How does a small protein hold on to a surface where hydrophobic side chains lie among charged groups and exposed loop backbone? That is the problem posed by this site on an HNH endonuclease from Paenibacillus. A binder has to cover nonpolar surface while compensating any polar groups it shuts off from water. The candidate here is a helical minibinder of 69 residues. All structures and binding outcomes described are computed, not measured.

Target sequence: MMFGFNPAPKPTSRRNKLTTKMRGRIKPEVYQGAMERSGGLCERCGKYGSHEYQTLQCAHLIRRWKIEGETTVNDVAMLCGPSVNTGTCHNWIDYTAEGKAWAEEYRQQLYEKAKE

Starting binder sequence: QEEDEEEDALIQAKVQAKFLIRKLGDGEIAEVFRQLFEAVETEYTDPRRAAMAFQQLANAMYEYLRENQ

Predicted complex (target, then binder):
Amino acid sequence: MMFGFNPAPKPTSRRNKLTTKMRGRIKPEVYQGAMERSGGLCERCGKYGSHEYQTLQCAHLIRRWKIEGETTVNDVAMLCGPSVNTGTCHNWIDYTAEGKAWAEEYRQQLYEKAKE
Amino acid sequence: QEEDEEEDALIQAKVQAKFLIRKLGDGEIAEVFRQLFEAVETEYTDPRRAAMAFQQLANAMYEYLRENQ
């Protein structure tokens, strides 16, 4: 079905305390793990971070609201940023269809590798 | 709440700088950056200023790595 939409009733109050910010928070351990995996390089283009107009950023590979529970190291990647600058990989995954598809596939690869 | 975001930024900048110092290894340059890292820890009590200083340190190390690798 091309436009399936099924608005469920709002969940019970015990879920009301969780926010997208809480699910999307990148804990220090997650950030450290992403840095270790990346080796200080952008995980897409392989370049080191830069100092004035490009910085290495920890980017969510999927929208925060899709994450069940807390953000894990497999939900993020270190990418050249900032997201607002065209030409960076963080901008690319946030604002292009191709970048979003890459991010989803990369996340799958990270979770598959974690099974090993 | 806003202070939690400042603390997260500080922690991330500090983790990034520490990682890069380790990546530089055990040479004279790495020792210089270790001393600068400790100076930031000692001299900056404001989390926003500390985060900026750690990020500037990280940026300098990225530049060094690009030029020497």

In the starting model, Ile11, Gln12, Val15, Gln16 and Phe19 of binder helix 1 lie along a target surface that includes Pro28, Tyr31, Gln32 and Met35. Binder Asp8 and Arg22 form salt bridges with target Arg25 and Glu36, respectively. Binder Lys23 joins Tyr62, Leu65 and Arg66 of helix 3 around Tyr48, in a target loop. Each trial mutates the working design, meaning the leading binder at that point, and is judged against it.

Trial 1. What does Val15Asp do in helix 1?

Result: It is predicted to weaken binding, so valine stays. Val15 rests against target Tyr31 and Gln32, whereas the aspartate variant cannot be placed reliably on the target. Its contacts are therefore unknown, but burying a carboxylate in place of a nonpolar group is a likely cost.

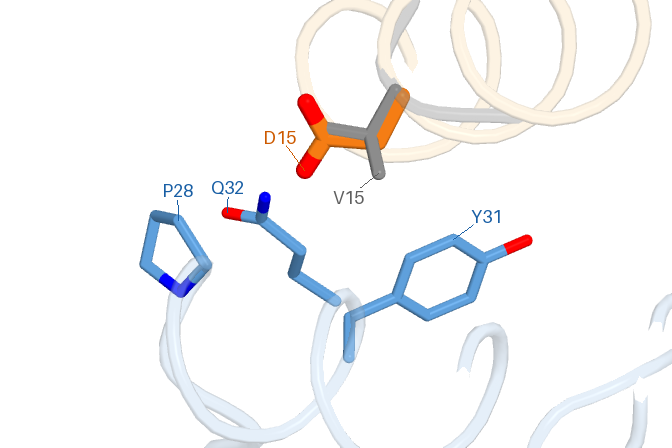
Val15Asp overlaid on the earlier design's pose, with the old side chain gray, the new one orange, and target Pro28, Tyr31 and Gln32 blue. The close-ups each come from a single predicted structure, whose polar contacts are dashed; only those that persist from model to model count as bonds in the text.

Trial 2. How does Gln12Tyr, a turn earlier in the helix, fare?

Result: The variant outperforms the starting binder in silico and becomes the working design. Gln12 touches only target Tyr31. Tyrosine keeps that contact, reaches target Ile26 and hydrogen bonds to its backbone, suggesting that a ring tipped with a hydroxyl suits this mixed surface. Elsewhere, binder Gln16 and Tyr62 gain hydrogen bonds to the target backbone at Leu56 and Gly40, respectively, and binder Phe19 also meets Gly40.

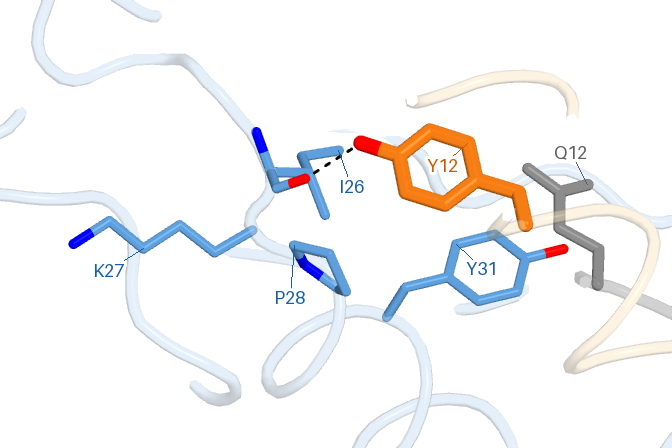
Gln12Tyr beside target Ile26, Lys27, Pro28 and Tyr31.

Trial 3. What follows from pairing Gln1Ile at the N-terminus with Arg66Lys in helix 3?

Result: The pair is expected to reduce affinity and is dropped. Neither residue at position 1 holds a lasting contact. Arg66 lies against target Tyr48 and now hydrogen bonds to the backbone of target Ser50; lysine keeps only the Tyr48 contact, and the binder shifts. The lost bond may matter, but the effects of the two mutations cannot be separated.

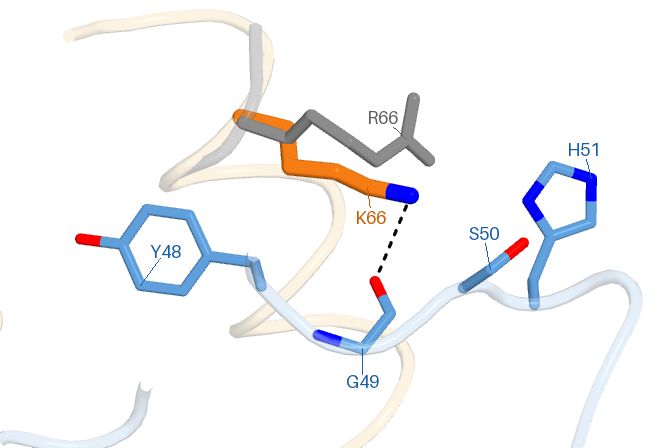
Arg66Lys with target Tyr48, Gly49, Ser50 and His51.

Trial 4. What happens with Gln69Val at the C-terminus?

Result: Predicted binding is essentially unchanged, and glutamine stays. Gln69 leans on target Tyr48, which valine only grazes, and binder Gln16 loses its hydrogen bond to the backbone of target Leu56. Neither interaction appears decisive.

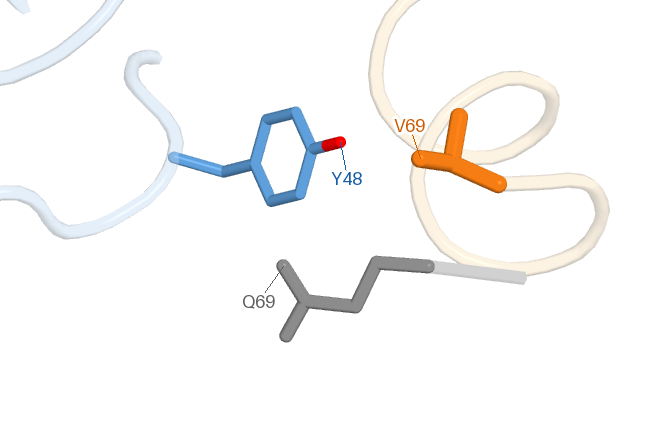
Gln69Val next to target Tyr48.

Trial 5. How does the interface respond to Leu65Arg in helix 3?

Result: This variant underperforms in silico and is set aside. Leu65 sits against target Tyr48, while arginine leaves that ring and merely brushes target Gly39. Binder Lys23 loses its hold on both Tyr48 and the Gly39 backbone, and binder Gln16 loses its bond to target Leu56. A long, charged side chain seems both to remove nonpolar contact and to unsettle other interactions.

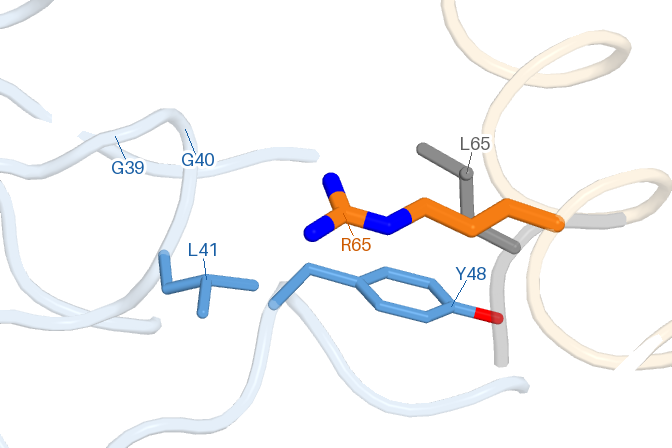
Leu65Arg among target Gly39, Gly40, Leu41 and Tyr48.

Trial 6. What is the effect of Val15Ile?

Result: It is expected to enhance affinity, and Ile15 joins Tyr12 in the working design. Isoleucine preserves valine's contacts with target Tyr31 and Gln32 and extends to Pro28. The extra carbon probably fills this nonpolar space more completely, outweighing the loss of the hydrogen bond from binder Tyr62 to the backbone of target Gly40.

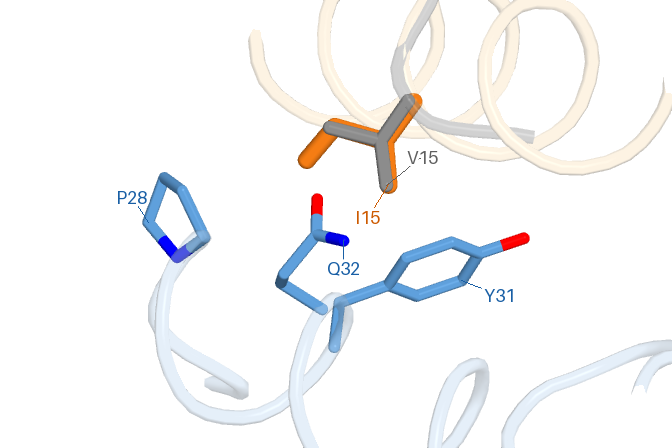
Val15Ile with target Pro28, Tyr31 and Gln32.

Trial 7. What does Arg66Leu do to the design?

Result: The variant performs comparably in silico, so arginine remains. Leucine still contacts target Tyr48 but cannot hydrogen bond to the Ser50 backbone, while binder Tyr62 regains its bond to target Gly40. Position 66 apparently needs neither a charge nor the Ser50 bond, which cautions against blaming trial 3 on that bond alone.

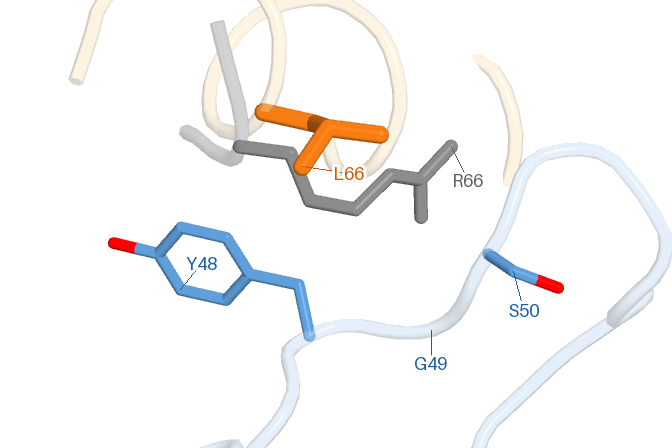
Arg66Leu beside target Tyr48, Gly49 and Ser50.

Trial 8. How do Gln55Arg and Leu65Phe, both in helix 3, fare together?

Result: Expected affinity holds level, and neither is adopted. Position 55 only skims target Thr55 before and after. Phenylalanine takes over leucine's contact with target Tyr48, and binder Tyr62 again bonds to the backbone of target Gly40. Alongside trial 5, this suggests that hydrophobic character matters more than exact shape at position 65.

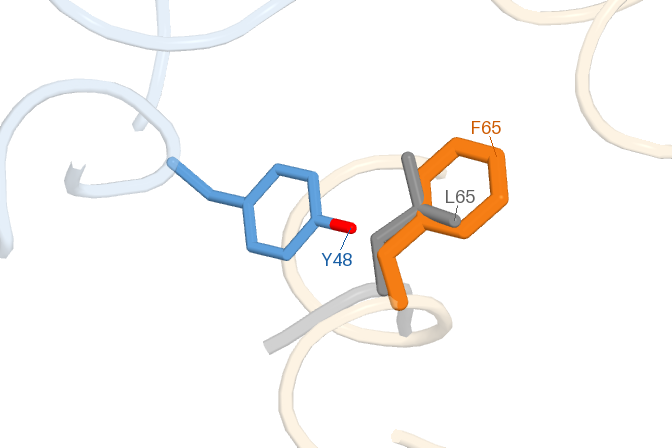
Leu65Phe next to target Tyr48.

Trial 9. What comes of Phe19Tyr in helix 1?

Result: No appreciable change in binding is predicted, and phenylalanine stays. Both rings lie across target Met35, Glu36 and Gly39, although tyrosine gives up the contact with Gly40. The added hydroxyl gains no hydrogen bond to the target, which may be why it brings no benefit.

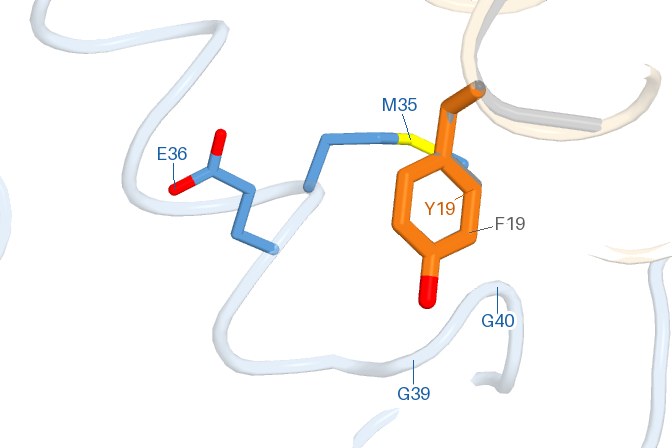
Phe19Tyr with target Met35, Glu36, Gly39 and Gly40, the old binder overlaid on the new pose.

Trial 10. How does Gln16Glu, in the same helix, affect the design?

Result: It roughly matches the working design in silico and is not kept. Glutamate maintains the contact with target Met35 but loses the hydrogen bond to the Leu56 backbone, as fits a side chain without an amide donor. Binder Tyr62 picks up contacts with target Gly40 and Ser50, so the loss may be either minor or offset.

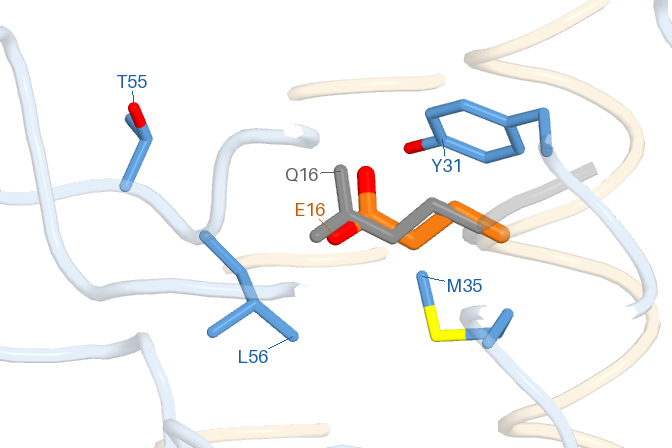
Gln16Glu among target Tyr31, Met35, Thr55 and Leu56.

Trial 11. What happens with Tyr12Ile?

Result: The mutation is predicted to weaken binding, so tyrosine is retained. Isoleucine touches target Tyr31 but neither contacts Ile26 nor bonds to its backbone. Binder Asp8 and Gln16 gain contacts with target Pro28 and Tyr31, respectively, while binder Tyr62 parts from target Leu56. Since glutamine also misses Ile26, tyrosine's advantage probably lies in reaching it.

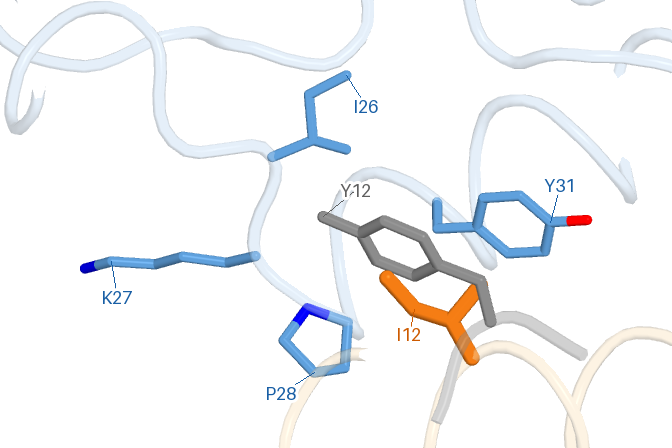
Tyr12Ile beside target Ile26, Lys27, Pro28 and Tyr31.

Trial 12. What do Ile11Ser in helix 1 and Tyr62Val in helix 3 do in combination?

Result: Affinity is expected to stay much the same, and the working design stands. Serine touches target Pro28, as isoleucine does. Tyr62 spans target Tyr48, Gly49, Thr55 and Leu56, whereas valine meets only Tyr48. Some of the tyrosine's contacts may contribute little, although one mutation could be masking the other.

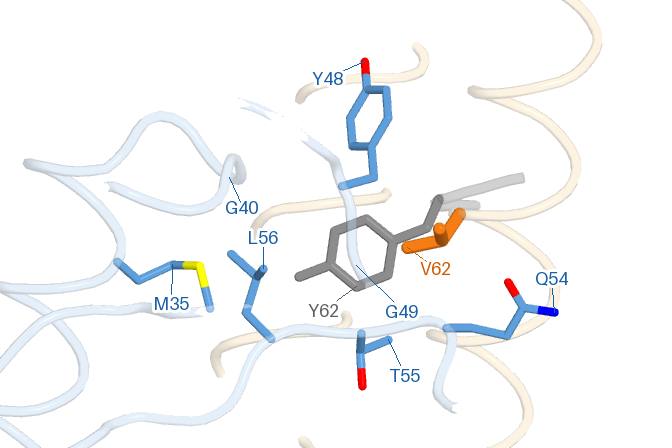
Tyr62Val with target Met35, Gly40, Tyr48, Gly49, Gln54, Thr55 and Leu56.

Trial 13. How does Ile15Gly fare?

Result: It is expected to reduce affinity sharply and is discarded. Ile15 contacts target Pro28, Tyr31 and Gln32, but with glycine no dependable arrangement of the complex emerges. Removing the side chain probably leaves a gap over this patch, and glycine's flexibility may also destabilize helix 1.

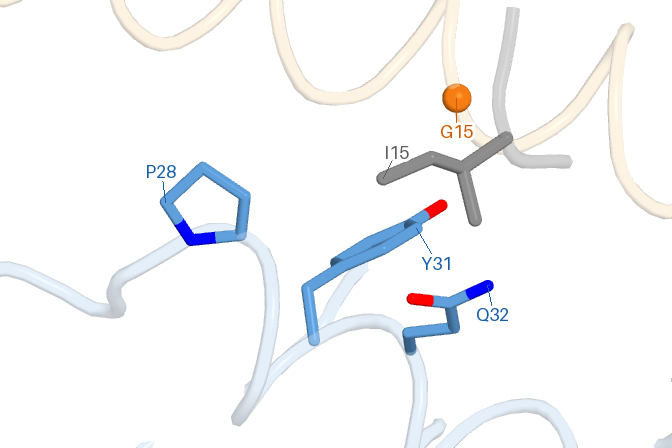
Ile15Gly with target Pro28, Tyr31 and Gln32.

Trial 14. What is the effect of Ile11Val?

Result: The two designs are about even in silico, so isoleucine stays. Either side chain rests on target Pro28. The carbon that distinguishes them makes a difference at position 15 but seems dispensable here.

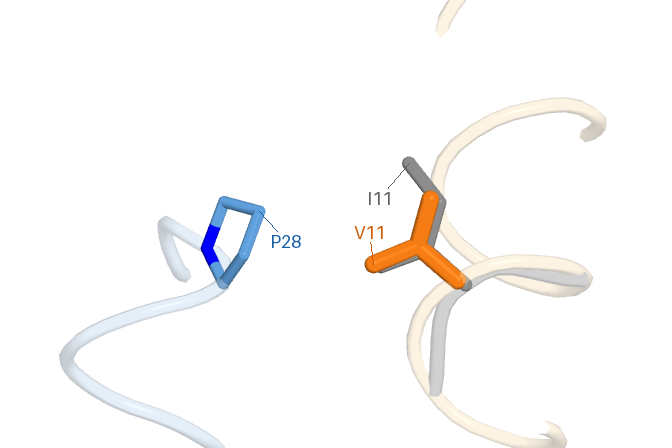
Ile11Val next to target Pro28.

Trial 15. What does Tyr62Thr do?

Result: Binding is predicted to weaken, and the mutation is dropped. Threonine retains target Tyr48 but gives up Gly49, Thr55 and Leu56, while binder Gln16 gains a hydrogen bond to target Tyr31. The similarly shaped valine loses the same contacts in trial 12, so those losses alone do not explain the outcome. Threonine's polarity may play a part.

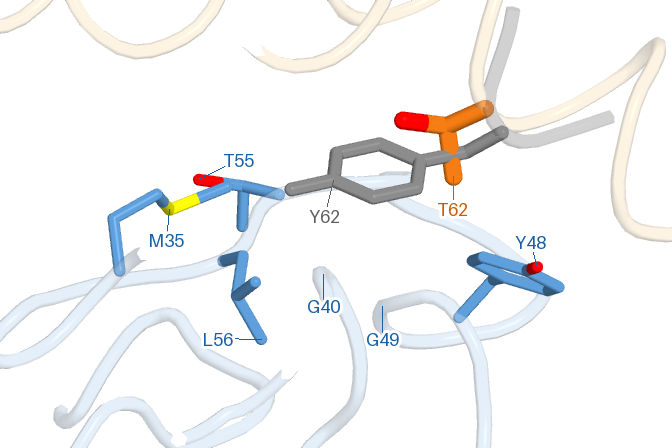
Tyr62Thr among target Met35, Gly40, Tyr48, Gly49, Thr55 and Leu56.

Trial 16. How does the design respond to Lys23Ala in helix 1?

Result: The alanine variant underperforms in silico, leaving lysine in place. Lys23 hydrogen bonds to the backbone of target Gly39 and lies along target Tyr48, while alanine makes no persistent contact. Lysine plausibly suits the spot because its hydrocarbon stem can cover a ring while its amine reaches a carbonyl.

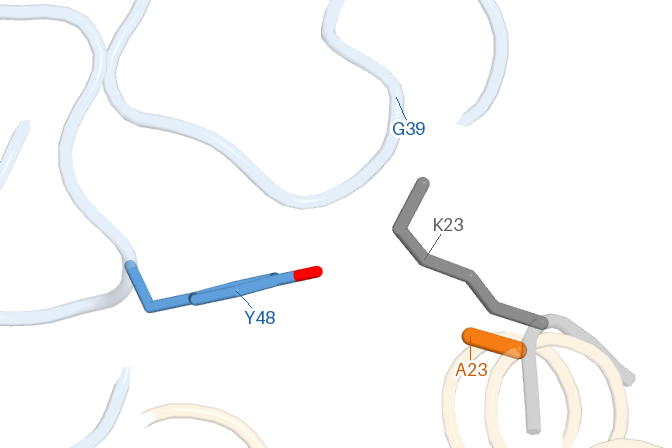
Lys23Ala beside target Gly39 and Tyr48.

Trial 17. What follows from combining Phe19Leu with Gln55His?

Result: Together they are expected to reduce affinity, and neither is kept. Leucine holds target Met35 and Glu36 but misses Gly39 and Gly40, while position 55 still only grazes target Thr55. Binder Tyr12, Ile15 and Tyr62 also lose packing against target Ile26, Pro28 and Leu56, respectively. Loss of the ring is the likelier cause, though it is not tested alone.

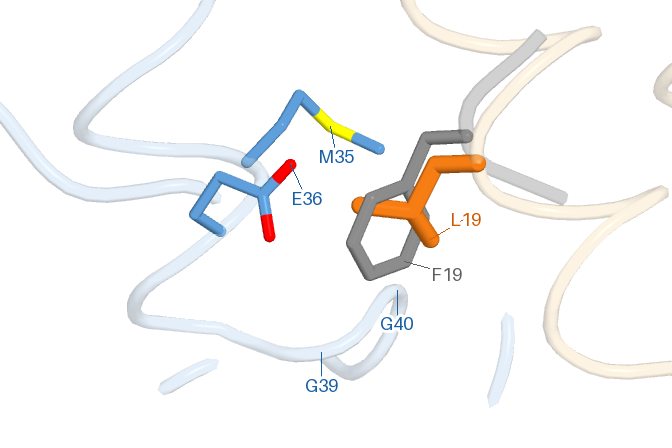
Phe19Leu with target Met35, Glu36, Gly39 and Gly40.

Trial 18. How do Gln1Asn and Tyr62Ala fare together?

Result: The pair is predicted to strengthen binding, and both enter the working design. Gln1 hardly reaches target Lys21, whereas Asn1 hydrogen bonds to it through its own backbone. Ala62 keeps target Tyr48 and relinquishes Gly49, Thr55 and Leu56. Binder Gln16 and Glu63 gain hydrogen bonds to target Tyr31 and Ser50, respectively.

Alanine is small and favors helices more than valine or threonine does, so it may let helix 3 settle against the target loop. Neither mutation, however, can be credited separately.

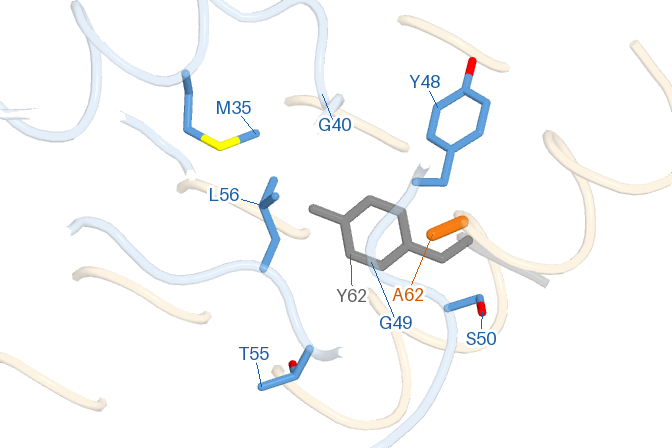
Tyr62Ala with target Met35, Gly40, Tyr48, Gly49, Ser50, Thr55 and Leu56.

Trial 19. What happens with Asn59Glu in helix 3?

Result: It underperforms in silico by a wide margin, so asparagine stays. Asn59 sits against target His51; glutamate instead meets target Gln54 and Thr55, and binder Glu63 loses its hydrogen bond to target Ser50. A longer, negative side chain one turn from Glu63 may disturb the fit to this loop, though the contacts do not fully explain so large a drop.

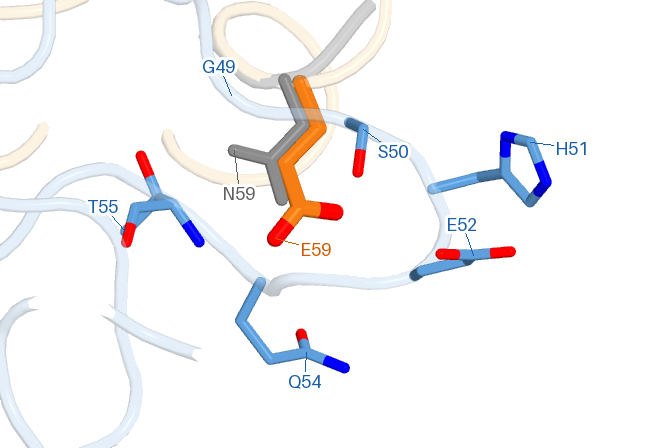
Asn59Glu among target Gly49, Ser50, His51, Glu52, Gln54 and Thr55.

The best design overall is that of trial 18, carrying Gln1Asn, Gln12Tyr, Val15Ile and Tyr62Ala. It far outperforms the starting binder in silico, and its interface is modelled with confidence.

Final binder sequence: NEEDEEEDALIYAKIQAKFLIRKLGDGEIAEVFRQLFEAVETEYTDPRRAAMAFQQLANAMAEYLRENQ

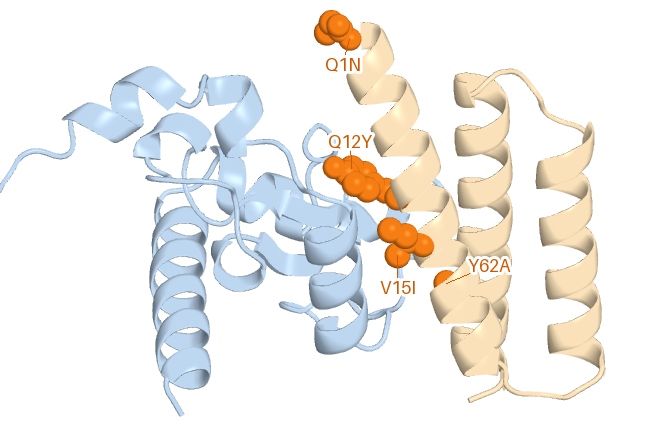
The whole final complex, with the target pale blue, the binder pale orange, and the side chains that differ from the start as orange spheres.

Against this target, the predictions favor a closely fitted face on binder helix 1. Position 12 does best with tyrosine, which covers target Tyr31 and bonds to the Ile26 backbone. Position 15 prefers a hydrophobic side chain that reaches target Pro28 as well as Tyr31 and Gln32, with isoleucine ahead of valine. An aromatic ring appears preferable at position 19, over target Met35, Glu36 and Gly39, and lysine at 23 links target Gly39 with Tyr48. Positions 11 and 16 tolerate the substitutions tried. Binder Asp4 and Asp8 form salt bridges with target Lys21 and Arg25 in the final model, but their value is untested.

On helix 3, the predictions favor a hydrophobic residue at position 65 against target Tyr48 and asparagine at 59 beside target His51, while position 66 accepts arginine or leucine. Alanine at 62 is favored in company with Asn1, so a wider spread of contacts from one side chain is not always an advantage. The changes to avoid for predicted affinity are, above all, glycine at 15 and glutamate at 59, followed by aspartate at 15, isoleucine at 12, alanine at 23, threonine at 62 and arginine at 65.